Student: What surface does this antibody Fv cover on its target, a bacterial barstar (barnase inhibitor) domain-containing protein?

The target sequence is: MKDFYVGFEGEPEIRFVVNGVGVPEQVLRIWDGYFDAIVERIELESGQWTGLALPYHLHEGWYDGAPWKVPDLVHVLGQWRRIRTAGLSPQCLEVHAAVLELLNTAVECNAEVWISEE

The starting design is: VH: EVQLVESGGGLVQPGGSLRLSCVASGLNSNYYPSSWVRQAPGKGLEWVSAIKGFGAYAYYSDSVKGRFTISRDSSMNTLYLQMDSLRVEDTAVYFCARAGYFENEDVGSSPWNLAYWGQGTLVTVSS VL: QSVVTQPPSVSAAPGQKVTISCSGGSFNLDVMPLSWYQQLPGTAPKLLIYDYGYRPSGIPDRFSGSKSGTSATLDITGLQTGDEADYYCGTKKGLSGVYVFGGGTKLTVL

Predicted structure:
């Protein structure tokens, strides 16, 4: 388990979980503050929120009390990759890199990614 | 400064085994892939293997699949290549390499670059 | 065997420009990134270009990369004798976790 939540006990936690048939489970724990600082930078696509940005701004998906399956992993991978990183803290840069790697691996393994808030 | 140092090369007979090690220092993150790349004398680069997902996912070229095993220690600073059933064709300098996370024009790099390289360790498979 | 093809050699005089191609792949920046590597004689490879066209710190801007269709290119301008080396492209083999190098291109500076 990769952990960016240590020291933030009592605060919201975001989890990314990779799983699939014949695929080892991978869990990434992220303090909500790091996640928010990154995800709020996702830009509109053709005037609309897409991918991770839609549930984030509508406060839906993983905010609805159950794990949320990431749709269209290739699109979300590209979305995450193109997030502008200038001015992010070193910790947020580490989180951005870890999620990017997790998404790449899930595409490579043809696995699913689920996001939850704990 | 990032440094990668390979060790464990040597002379071995066909059918034998060797275990290569690569010790990393100066890295800020262990999230991106770690790879072995080899180069036979007078030949080009051949990618051998990579490990991802904090050791959960291993990938191999067809030429070594089933004979070589890549792994990392629990500290994530040492990369291993267990080489079994060695053949003369496995004779090469073996490099370890690590992907880097770069920012250029405010965008983080994809994890499939081999940004950091060791000096290589020679494996000779001969009767 | 490589899924991408490079010319085996190129040459040019100091001060000139060379272009090295890496062709035959299906290149997508998000899922099949491509990098260029320089290997000076007797040394380990060094990353020159990542993600088709970005330079890591310390690489001069006379090295540049680009892509078009099924081809990626490395351009070297203001050629110097110290650029004499072998140059490799590297990329993923499709969407899998398997990486491949091109066959390498020997650059000679005449």
């Amino acid at each position: 388990m990769k952990d960016f939540y240590v020291g933030f006990e009592g605060e919201p936690e975001i989890r990314f979980v990779v799983n699939g048939v014949g695929v080892p489970e991978q869990v990434l724990r992220i303090w909500d503050g790091y996640f928010d600082a990154i995800v709020e930078r996702i830009e509109l696509e053709s005037g609309q929120w897409t991918g991770l940005a839609l549930p984030y701004h509508l406060h839906e998906g993983w905010y609805d009390g159950a794990p949320w399956k990431v749709p269209d992993l290739v699109h979300v991978l590209g979305q995450w990759r193109r997030i502008r990183t200038a001015g992010l803290s070193p910790q947020c840069l580490e989180v951005h890199a870890a999620v990017l790697e997790l998404l790449n691996t899930a595409v490579e393994c043809n696995a699913e990614v689920w996001i939850s808030e704990e | 400064e990032v440094q990668l140092v390979e060790s464990g090369g040597g002379l071995v007979q066909p059918g034998g085994s060797l275990r290569l090690s690569c010790v990393a220092s100066g890295l800020n993150s262990n999230y991106y892939p770690s790879s072995w790349v080899r180069q036979a004398p007078g030949k080009g680069l051949e990618w051998v293997s990579a490990i991802k997902g904090f050791g959960a996912y291993a990938y191999y070229s067809d030429s070594v699949k089933g004979r070589f095993t890549i792994s990392r220690d629990s500290s994530m600073n040492t990369l291993y290549l267990q080489m079994d059933s060695l053949r003369v064709e496995d004779t090469a300098v073996y490099f370890c390499a690590r992907a880097g996370y770069f920012e250029n024009e405010d965008v983080g790099s994809s994890p499939w670059n081999l940004a950091y390289w060791g000096q290589g360790t020679l494996v000779t498979v001969s009767s | 065997q490589s899924v991408v093809t490079q010319p085996p050699s190129v040459s040019a005089a100091p001060g000139q420009k060379v272009t090295i191609s890496c062709s035959g792949g299906s290149f997508n920046l998000d899922v099949m990134p491509l990098s260029w590597y320089q290997q000076l004689p007797g040394t380990a490879p060094k990353l020159l270009i990542y993600d088709y066209g970005y330079r890591p710190s310390g690489i001069p801007d006379r090295f540049s990369g680009s892509k078009s269709g099924t081809s990626a290119t490395l351009d070297i301008t203001g050629l110097q004798t110290g650029d004499e080396a072998d140059y490799y492209c590297g990329t993923k083999k499709g969407l899998s976790g398997v990486y491949v190098f091109g066959g390498g291109t020997k650059l000679t500076v005449l």

Tutor: It covers a largely helical face and neighbouring loops. The target offers basic Arg81, Arg82 and Arg84, nonpolar Leu93, Ala97 and Leu100, and acidic Glu101 and Glu108. Numbering runs sequentially along each chain, without an antibody scheme. Every structure and outcome here comes from a computer model's assessment of the interface, with nothing measured in a laboratory.

Student: What happens with heavy-chain Gly53 to Leu, in CDR-H2?

Tutor: Predicted binding is about unchanged. Glycine only grazes target Gln26 and Glu101, whereas leucine rests against Val18, Gln26, Leu102 and Thr105, and its backbone hydrogen-bonds to Glu101. Heavy-chain Tyr57 loses target Gln26, which may offset the gain. The starting design remains the parent, the best design so far.

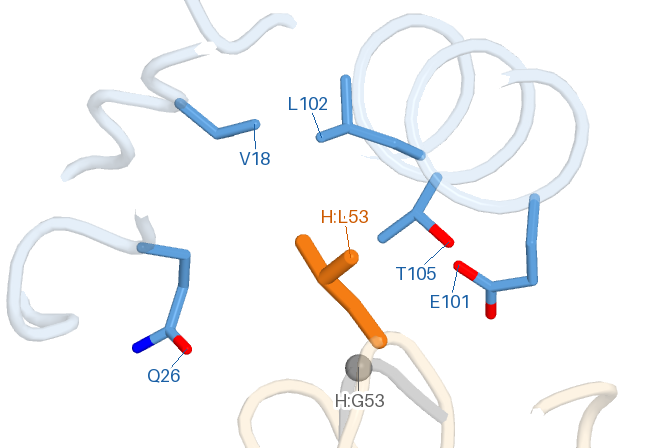
Heavy-chain Gly53 to Leu, with the old residue gray, the new one orange, and target Val18, Gln26, Glu101, Leu102 and Thr105 blue. Here and below, any dashes link polar atoms that lie close in one sampled model; the text counts only contacts that most of the models share.

Student: And heavy-chain Gly108 to Asp, in CDR-H3?

Tutor: This candidate is a far poorer predicted binder. The glycine lightly touches target Arg81, Thr85 and His96, and the mutant cannot be placed reliably. Despite the nearby positive charge, the loop may lack room for a side chain or need glycine's flexibility.

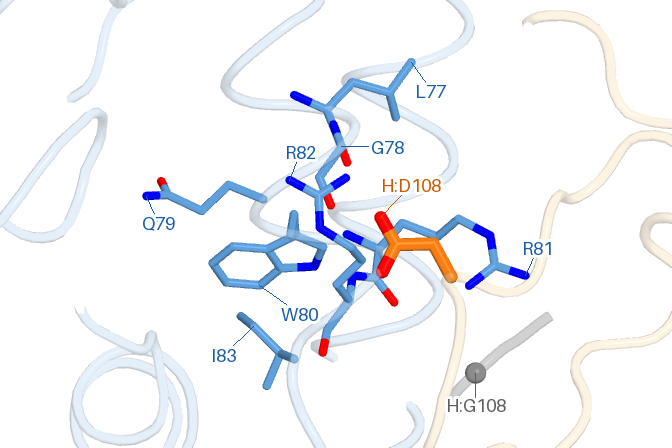
Heavy-chain Gly108 to Asp, overlaid on the parent's pose, beside target Leu77 through Ile83.

Student: What about heavy-chain Ala56 to Val, in CDR-H2?

Tutor: It makes little difference to predicted binding, so the parent stays. Alanine skims target Pro24, while the bulkier valine packs against Pro24 and Gln26. Other contacts are traded: heavy-chain Trp112 gains a hydrogen bond to target Asn104, but heavy-chain Lys52 loses its salt bridge to target Glu101.

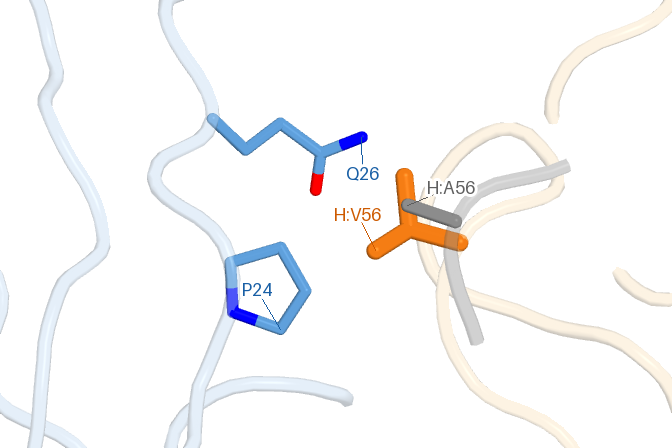
Heavy-chain Ala56 to Val, with target Pro24 and Gln26.

Student: Suppose a candidate combines heavy-chain Lys52 to Val, Tyr57 to Lys and Glu103 to Asp.

Tutor: That is predicted to weaken binding greatly. In the parent, heavy-chain Lys52 pairs with target Glu101 and Glu108, heavy-chain Tyr57 lies between the target's Pro24 loop and Cys109, and heavy-chain Glu103 touches target Leu93. Removing salt bridges and an aromatic ring from CDR-H2 is plausibly costly, but no dependable structure emerges, and the mutations cannot be judged separately.

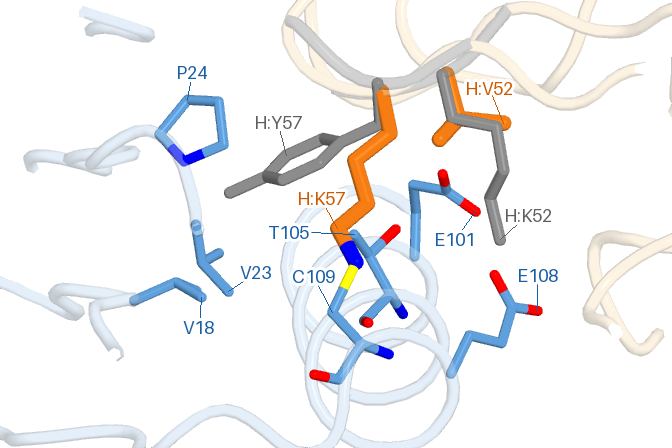
Heavy-chain Tyr57 to Lys and Lys52 to Val, overlaid on the parent's pose, near target Pro24, Glu101, Glu108 and Cys109.

Student: How about heavy-chain Gly53 to Leu and Tyr101 to Lys, with light-chain Lys92 to Arg?

Tutor: The result is a much poorer predicted binder, with no trustworthy placement. The parent's heavy-chain Tyr101, in CDR-H3, covers target Leu93 and Ala97 and hydrogen-bonds to His96, while light-chain Lys92 forms a salt bridge with target Glu108. Since the leucine alone is neutral, suspicion falls on the other mutations or their combination.

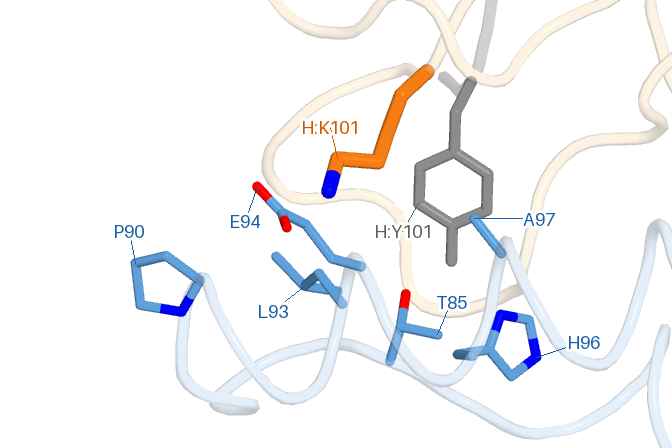
Heavy-chain Tyr101 to Lys, near target Leu93, Glu94, His96 and Ala97.

Student: What of heavy-chain Glu103 to Gln and Pro111 to Gly, plus light-chain Ser96 to Thr?

Tutor: Together they are predicted to weaken binding. Heavy-chain residue 103 still meets target Leu93, and light-chain residue 96 still grazes target Glu108. However, heavy-chain Pro111 packs against target Leu100 and Asn104, whereas glycine merely brushes Glu101. Losing the ring may cost CDR-H3 both packing and rigidity, though that mutation is not isolated.

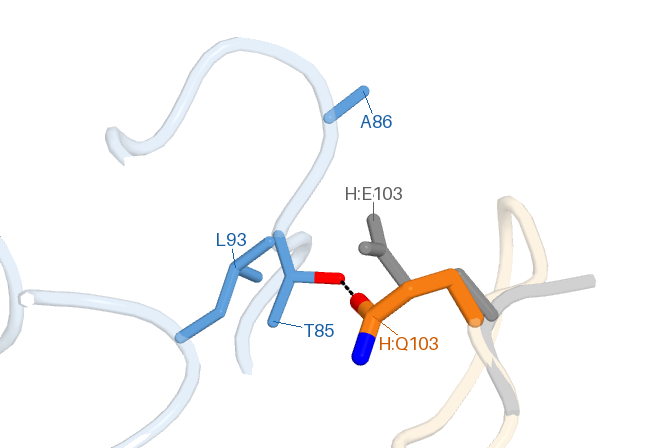
Heavy-chain Glu103 to Gln, with target Thr85, Ala86 and Leu93.

Student: And heavy-chain Tyr57 to Met and Glu103 to Tyr, with light-chain Gly97 to Asn?

Tutor: This is a poorer predicted binder. Heavy-chain Tyr103 adds hydrogen bonds to target His96 and the Ala97 backbone, and light-chain Asn97 settles against target Glu108. But heavy-chain Met57 keeps only target Cys109, giving up tyrosine's broad packing and its hydrogen bond to the Pro24 backbone. That loss may outweigh the additions.

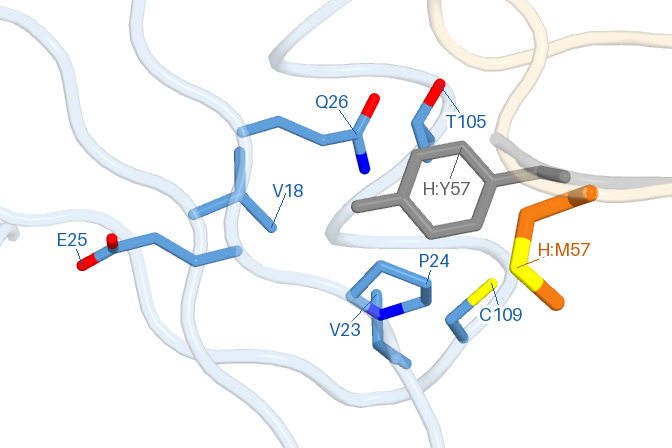
Heavy-chain Tyr57 to Met, near target Val23, Pro24, Gln26, Thr105 and Cys109.

Student: What does light-chain Leu29 to Glu do, in CDR-L1?

Tutor: It is predicted to strengthen binding, and this candidate becomes the parent. Leucine leans on target Arg81, while glutamate hardly reaches it, so direct contact does not explain the gain. Longer-range attraction to the target's arginines is one possibility. Contacts also shift elsewhere, with heavy-chain Phe54 picking up target Met1.

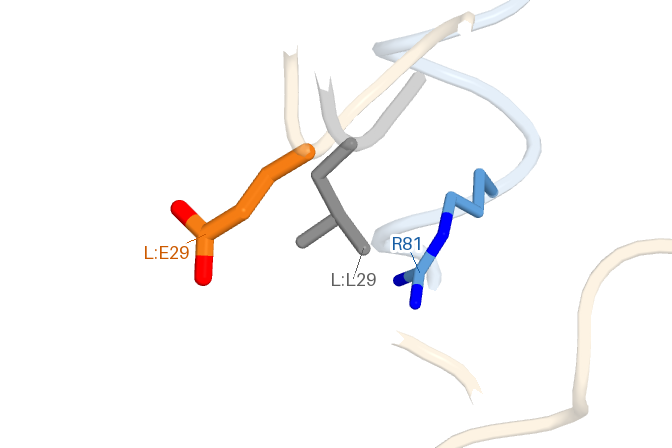
Light-chain Leu29 to Glu, with target Arg81.

Student: On that parent, how does heavy-chain Tyr101 to Asn fare?

Tutor: It gives a poorer predicted binder. Tyrosine lies across target Leu93, His96 and Ala97 and hydrogen-bonds to the histidine, but asparagine holds no lasting contact. A short polar side chain apparently cannot span this largely nonpolar patch.

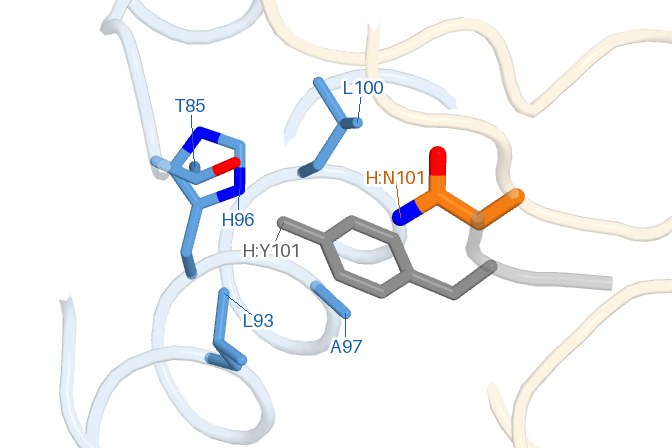
Heavy-chain Tyr101 to Asn, near target Leu93, His96 and Ala97.

Student: What if heavy-chain Tyr32 to Phe, Gly53 to Ser and Tyr101 to Arg come together?

Tutor: Binding is predicted to weaken sharply. Heavy-chain Phe32 keeps target Ala97 but loses Glu101, and heavy-chain Ser53 lacks the backbone hydrogen bonds that glycine makes to target Glu101 and Thr105 in this parent. Heavy-chain Arg101 retains target Leu93 and gains a salt bridge to Glu94, yet leaves His96 and Ala97. That fits a preference for tyrosine there, although the blame may be shared.

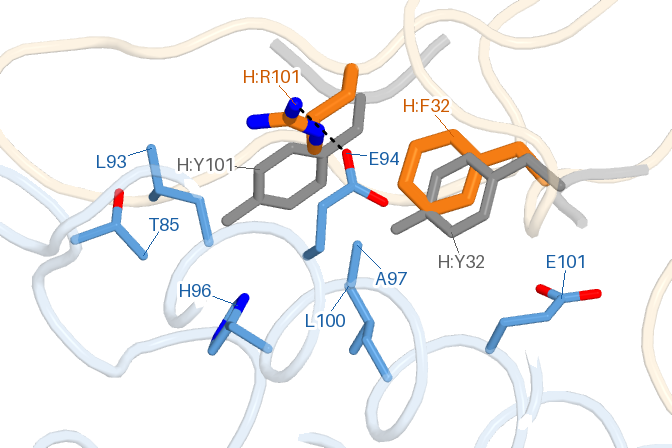
Heavy-chain Tyr101 to Arg and Tyr32 to Phe, near target Leu93, Glu94, His96, Ala97 and Glu101.

Student: And heavy-chain Glu103 to Met alone?

Tutor: That mutation is predicted to weaken binding. In this parent, glutamate touches and hydrogen-bonds to target Thr85, whereas methionine rests on Leu93. The nonpolar contact seems an inadequate replacement for the polar one.

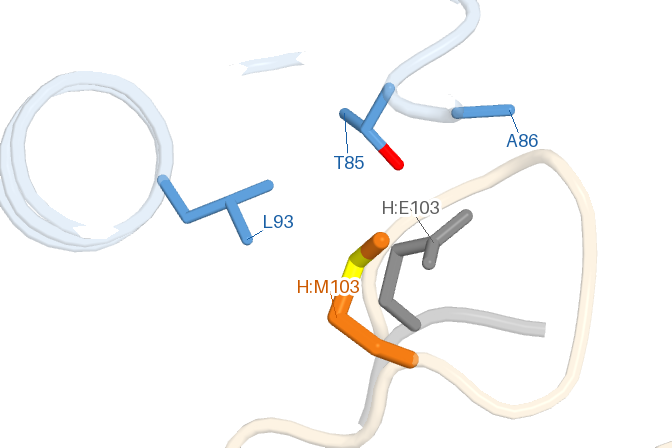
Heavy-chain Glu103 to Met, with target Thr85, Ala86 and Leu93.

Student: What about heavy-chain Gly53 to Ser by itself?

Tutor: Predicted binding stays roughly level, and the parent is kept. The backbone hydrogen bonds to target Glu101 and Thr105 disappear, but heavy-chain Lys52 engages both residues, perhaps compensating. The earlier drop with this serine therefore probably involves its companion mutations.

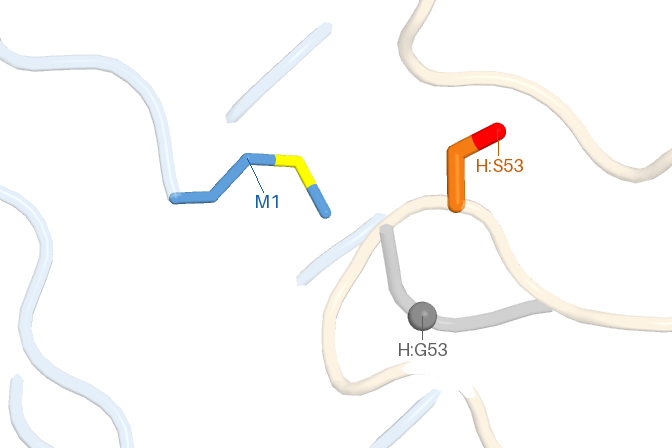
Heavy-chain Gly53 to Ser, with the parent overlaid on the new pose, and target Met1.

Student: How do heavy-chain Phe54 to Ile and Trp112 to Ser work with light-chain Gly97 to Thr?

Tutor: They make a far poorer predicted binder. Heavy-chain Phe54 contacts target Met1, Ala98, Glu101 and Leu102, while isoleucine reaches only Gln26. Heavy-chain Trp112 packs against and hydrogen-bonds to target Asn104, which serine scarcely meets. Light-chain Thr97 gains packing against target Glu108, probably too little to replace the large aromatic surfaces, whose separate costs are unknown.

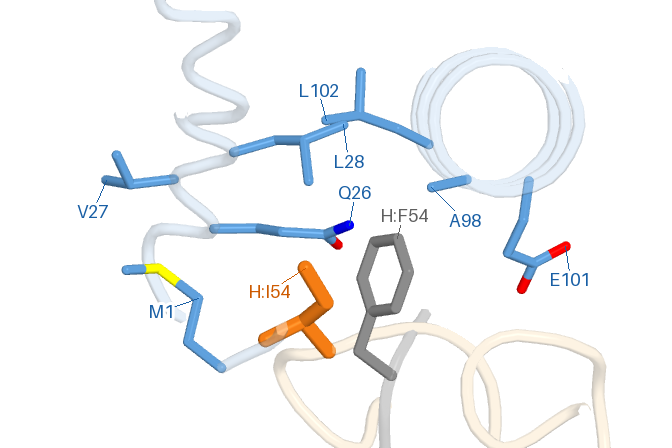
Heavy-chain Phe54 to Ile, near target Met1, Gln26, Ala98, Glu101 and Leu102.

Student: What about heavy-chain Pro33 to Ile, Gly53 to Leu and Asp106 to Asn?

Tutor: This candidate is a better predicted binder, and all three mutations pass into the parent. Heavy-chain Ile33 touches target Glu101 as proline does, while heavy-chain Leu53 loses glycine's hydrogen bonds and has no stable contact. Heavy-chain Asn106 trades packing against target Arg84 and Ala86 for a hydrogen bond to Arg84, keeping the backbone pairing with Thr85. Heavy-chain Lys52 and Tyr59 gain hydrogen bonds to target Thr105 and Glu108, respectively. The benefit may come from loops resettling, and no single mutation can take the credit.

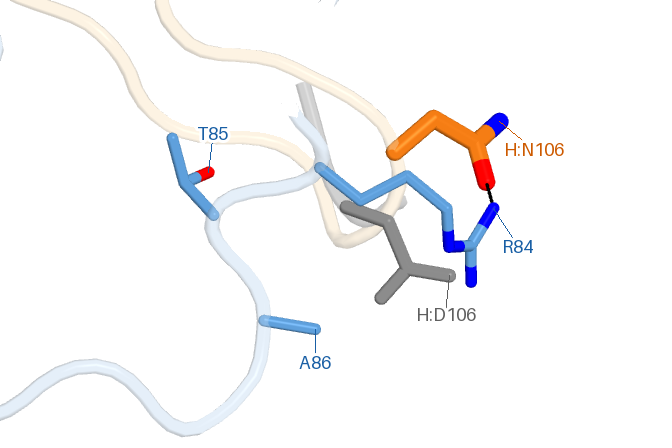
Heavy-chain Asp106 to Asn, with target Arg84, Thr85 and Ala86.

Student: And heavy-chain Asn30 to Phe, in CDR-H1?

Tutor: It is predicted to strengthen binding and is carried forward. Asparagine already touches target Glu94 and Ala97. Phenylalanine extends that packing to Leu93, and its backbone hydrogen-bonds to target Lys2. The ring likely covers the nonpolar patch better, even though heavy-chain Tyr101 loses its hydrogen bond to target His96.

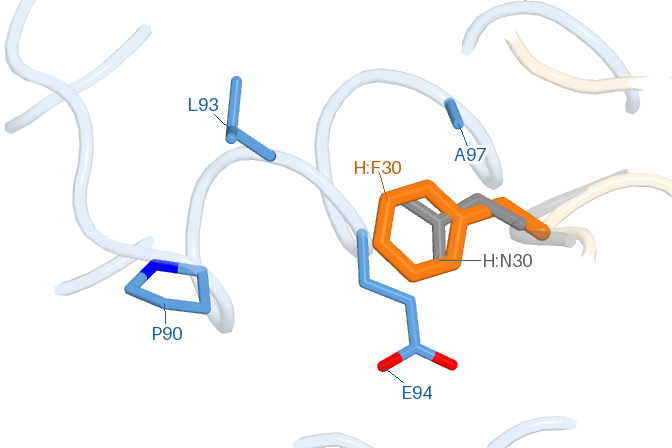
Heavy-chain Asn30 to Phe, with target Pro90, Leu93, Glu94 and Ala97.

Student: What follows from heavy-chain Asn106 to Gln, with light-chain Asp51 to Gln and Leu95 to His?

Tutor: A much poorer predicted binder results, and its placement is uncertain. In the parent, heavy-chain Asn106 sits along target Arg84 to Ala86, light-chain Asp51 forms a salt bridge with target Arg81, and light-chain Leu95 touches target Val107. Extra length, lost charge and added polarity could each disturb these respective contacts.

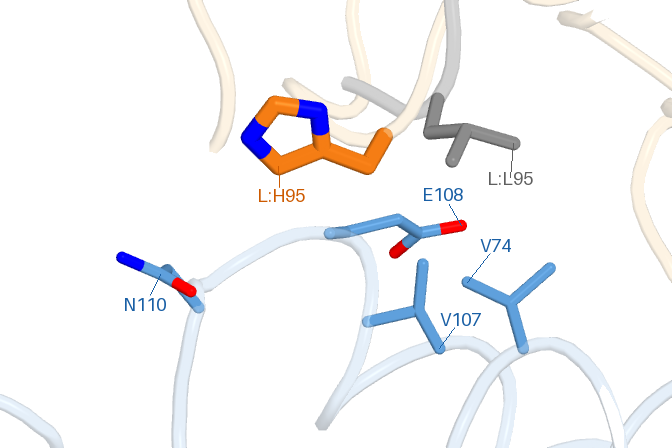
Light-chain Leu95 to His, overlaid on the parent's pose, with target Val74, Val107, Glu108 and Asn110.

Student: Which design comes out best overall?

Tutor: The one carrying light-chain Leu29 to Glu and heavy-chain Asn30 to Phe, Pro33 to Ile, Gly53 to Leu and Asp106 to Asn. It is a far better predicted binder than the start, with a confidently modelled interface.

Its sequence is: VH: EVQLVESGGGLVQPGGSLRLSCVASGLNSFYYISSWVRQAPGKGLEWVSAIKLFGAYAYYSDSVKGRFTISRDSSMNTLYLQMDSLRVEDTAVYFCARAGYFENENVGSSPWNLAYWGQGTLVTVSS VL: QSVVTQPPSVSAAPGQKVTISCSGGSFNEDVMPLSWYQQLPGTAPKLLIYDYGYRPSGIPDRFSGSKSGTSATLDITGLQTGDEADYYCGTKKGLSGVYVFGGGTKLTVL

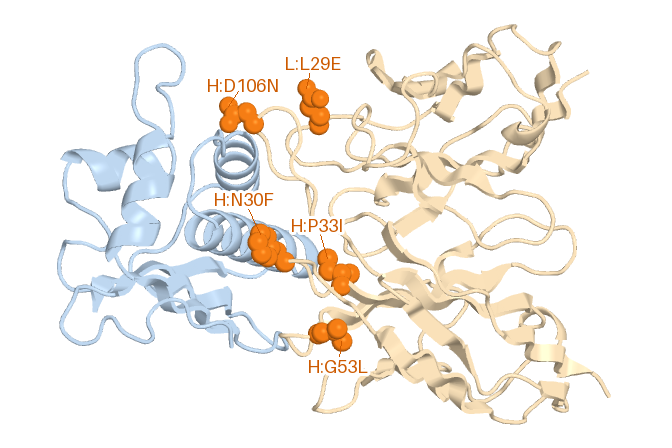
The final complex, with the target pale blue, the binder pale orange, and side chains that differ from the start as orange spheres.

Student: So what does this target want from a binder?

Tutor: The predictions favor aromatic cover around target Leu93 and Ala97, supplied by heavy-chain Phe30 and Tyr101. Combined mutations suggest, less directly, keeping the rings of heavy-chain Phe54, Tyr57, Pro111 and Trp112, along with nonpolar light-chain Leu95.

They also favor complementary charge. Light-chain Asp30 and Asp51 pair with target Arg82 and Arg81, with light-chain Glu29 nearby, while heavy-chain Lys52 and light-chain Lys92 pair with target Glu108. Heavy-chain Asn106 holds the target's Thr85 loop through backbone hydrogen bonds.

On the heavy chain, positions 53 and 56 tolerate some change, but the predictions argue against aspartate at 108, methionine at 103, and short polar or basic replacements for Tyr101. Added contacts alone do not ensure better predicted binding, especially when existing aromatic packing is lost.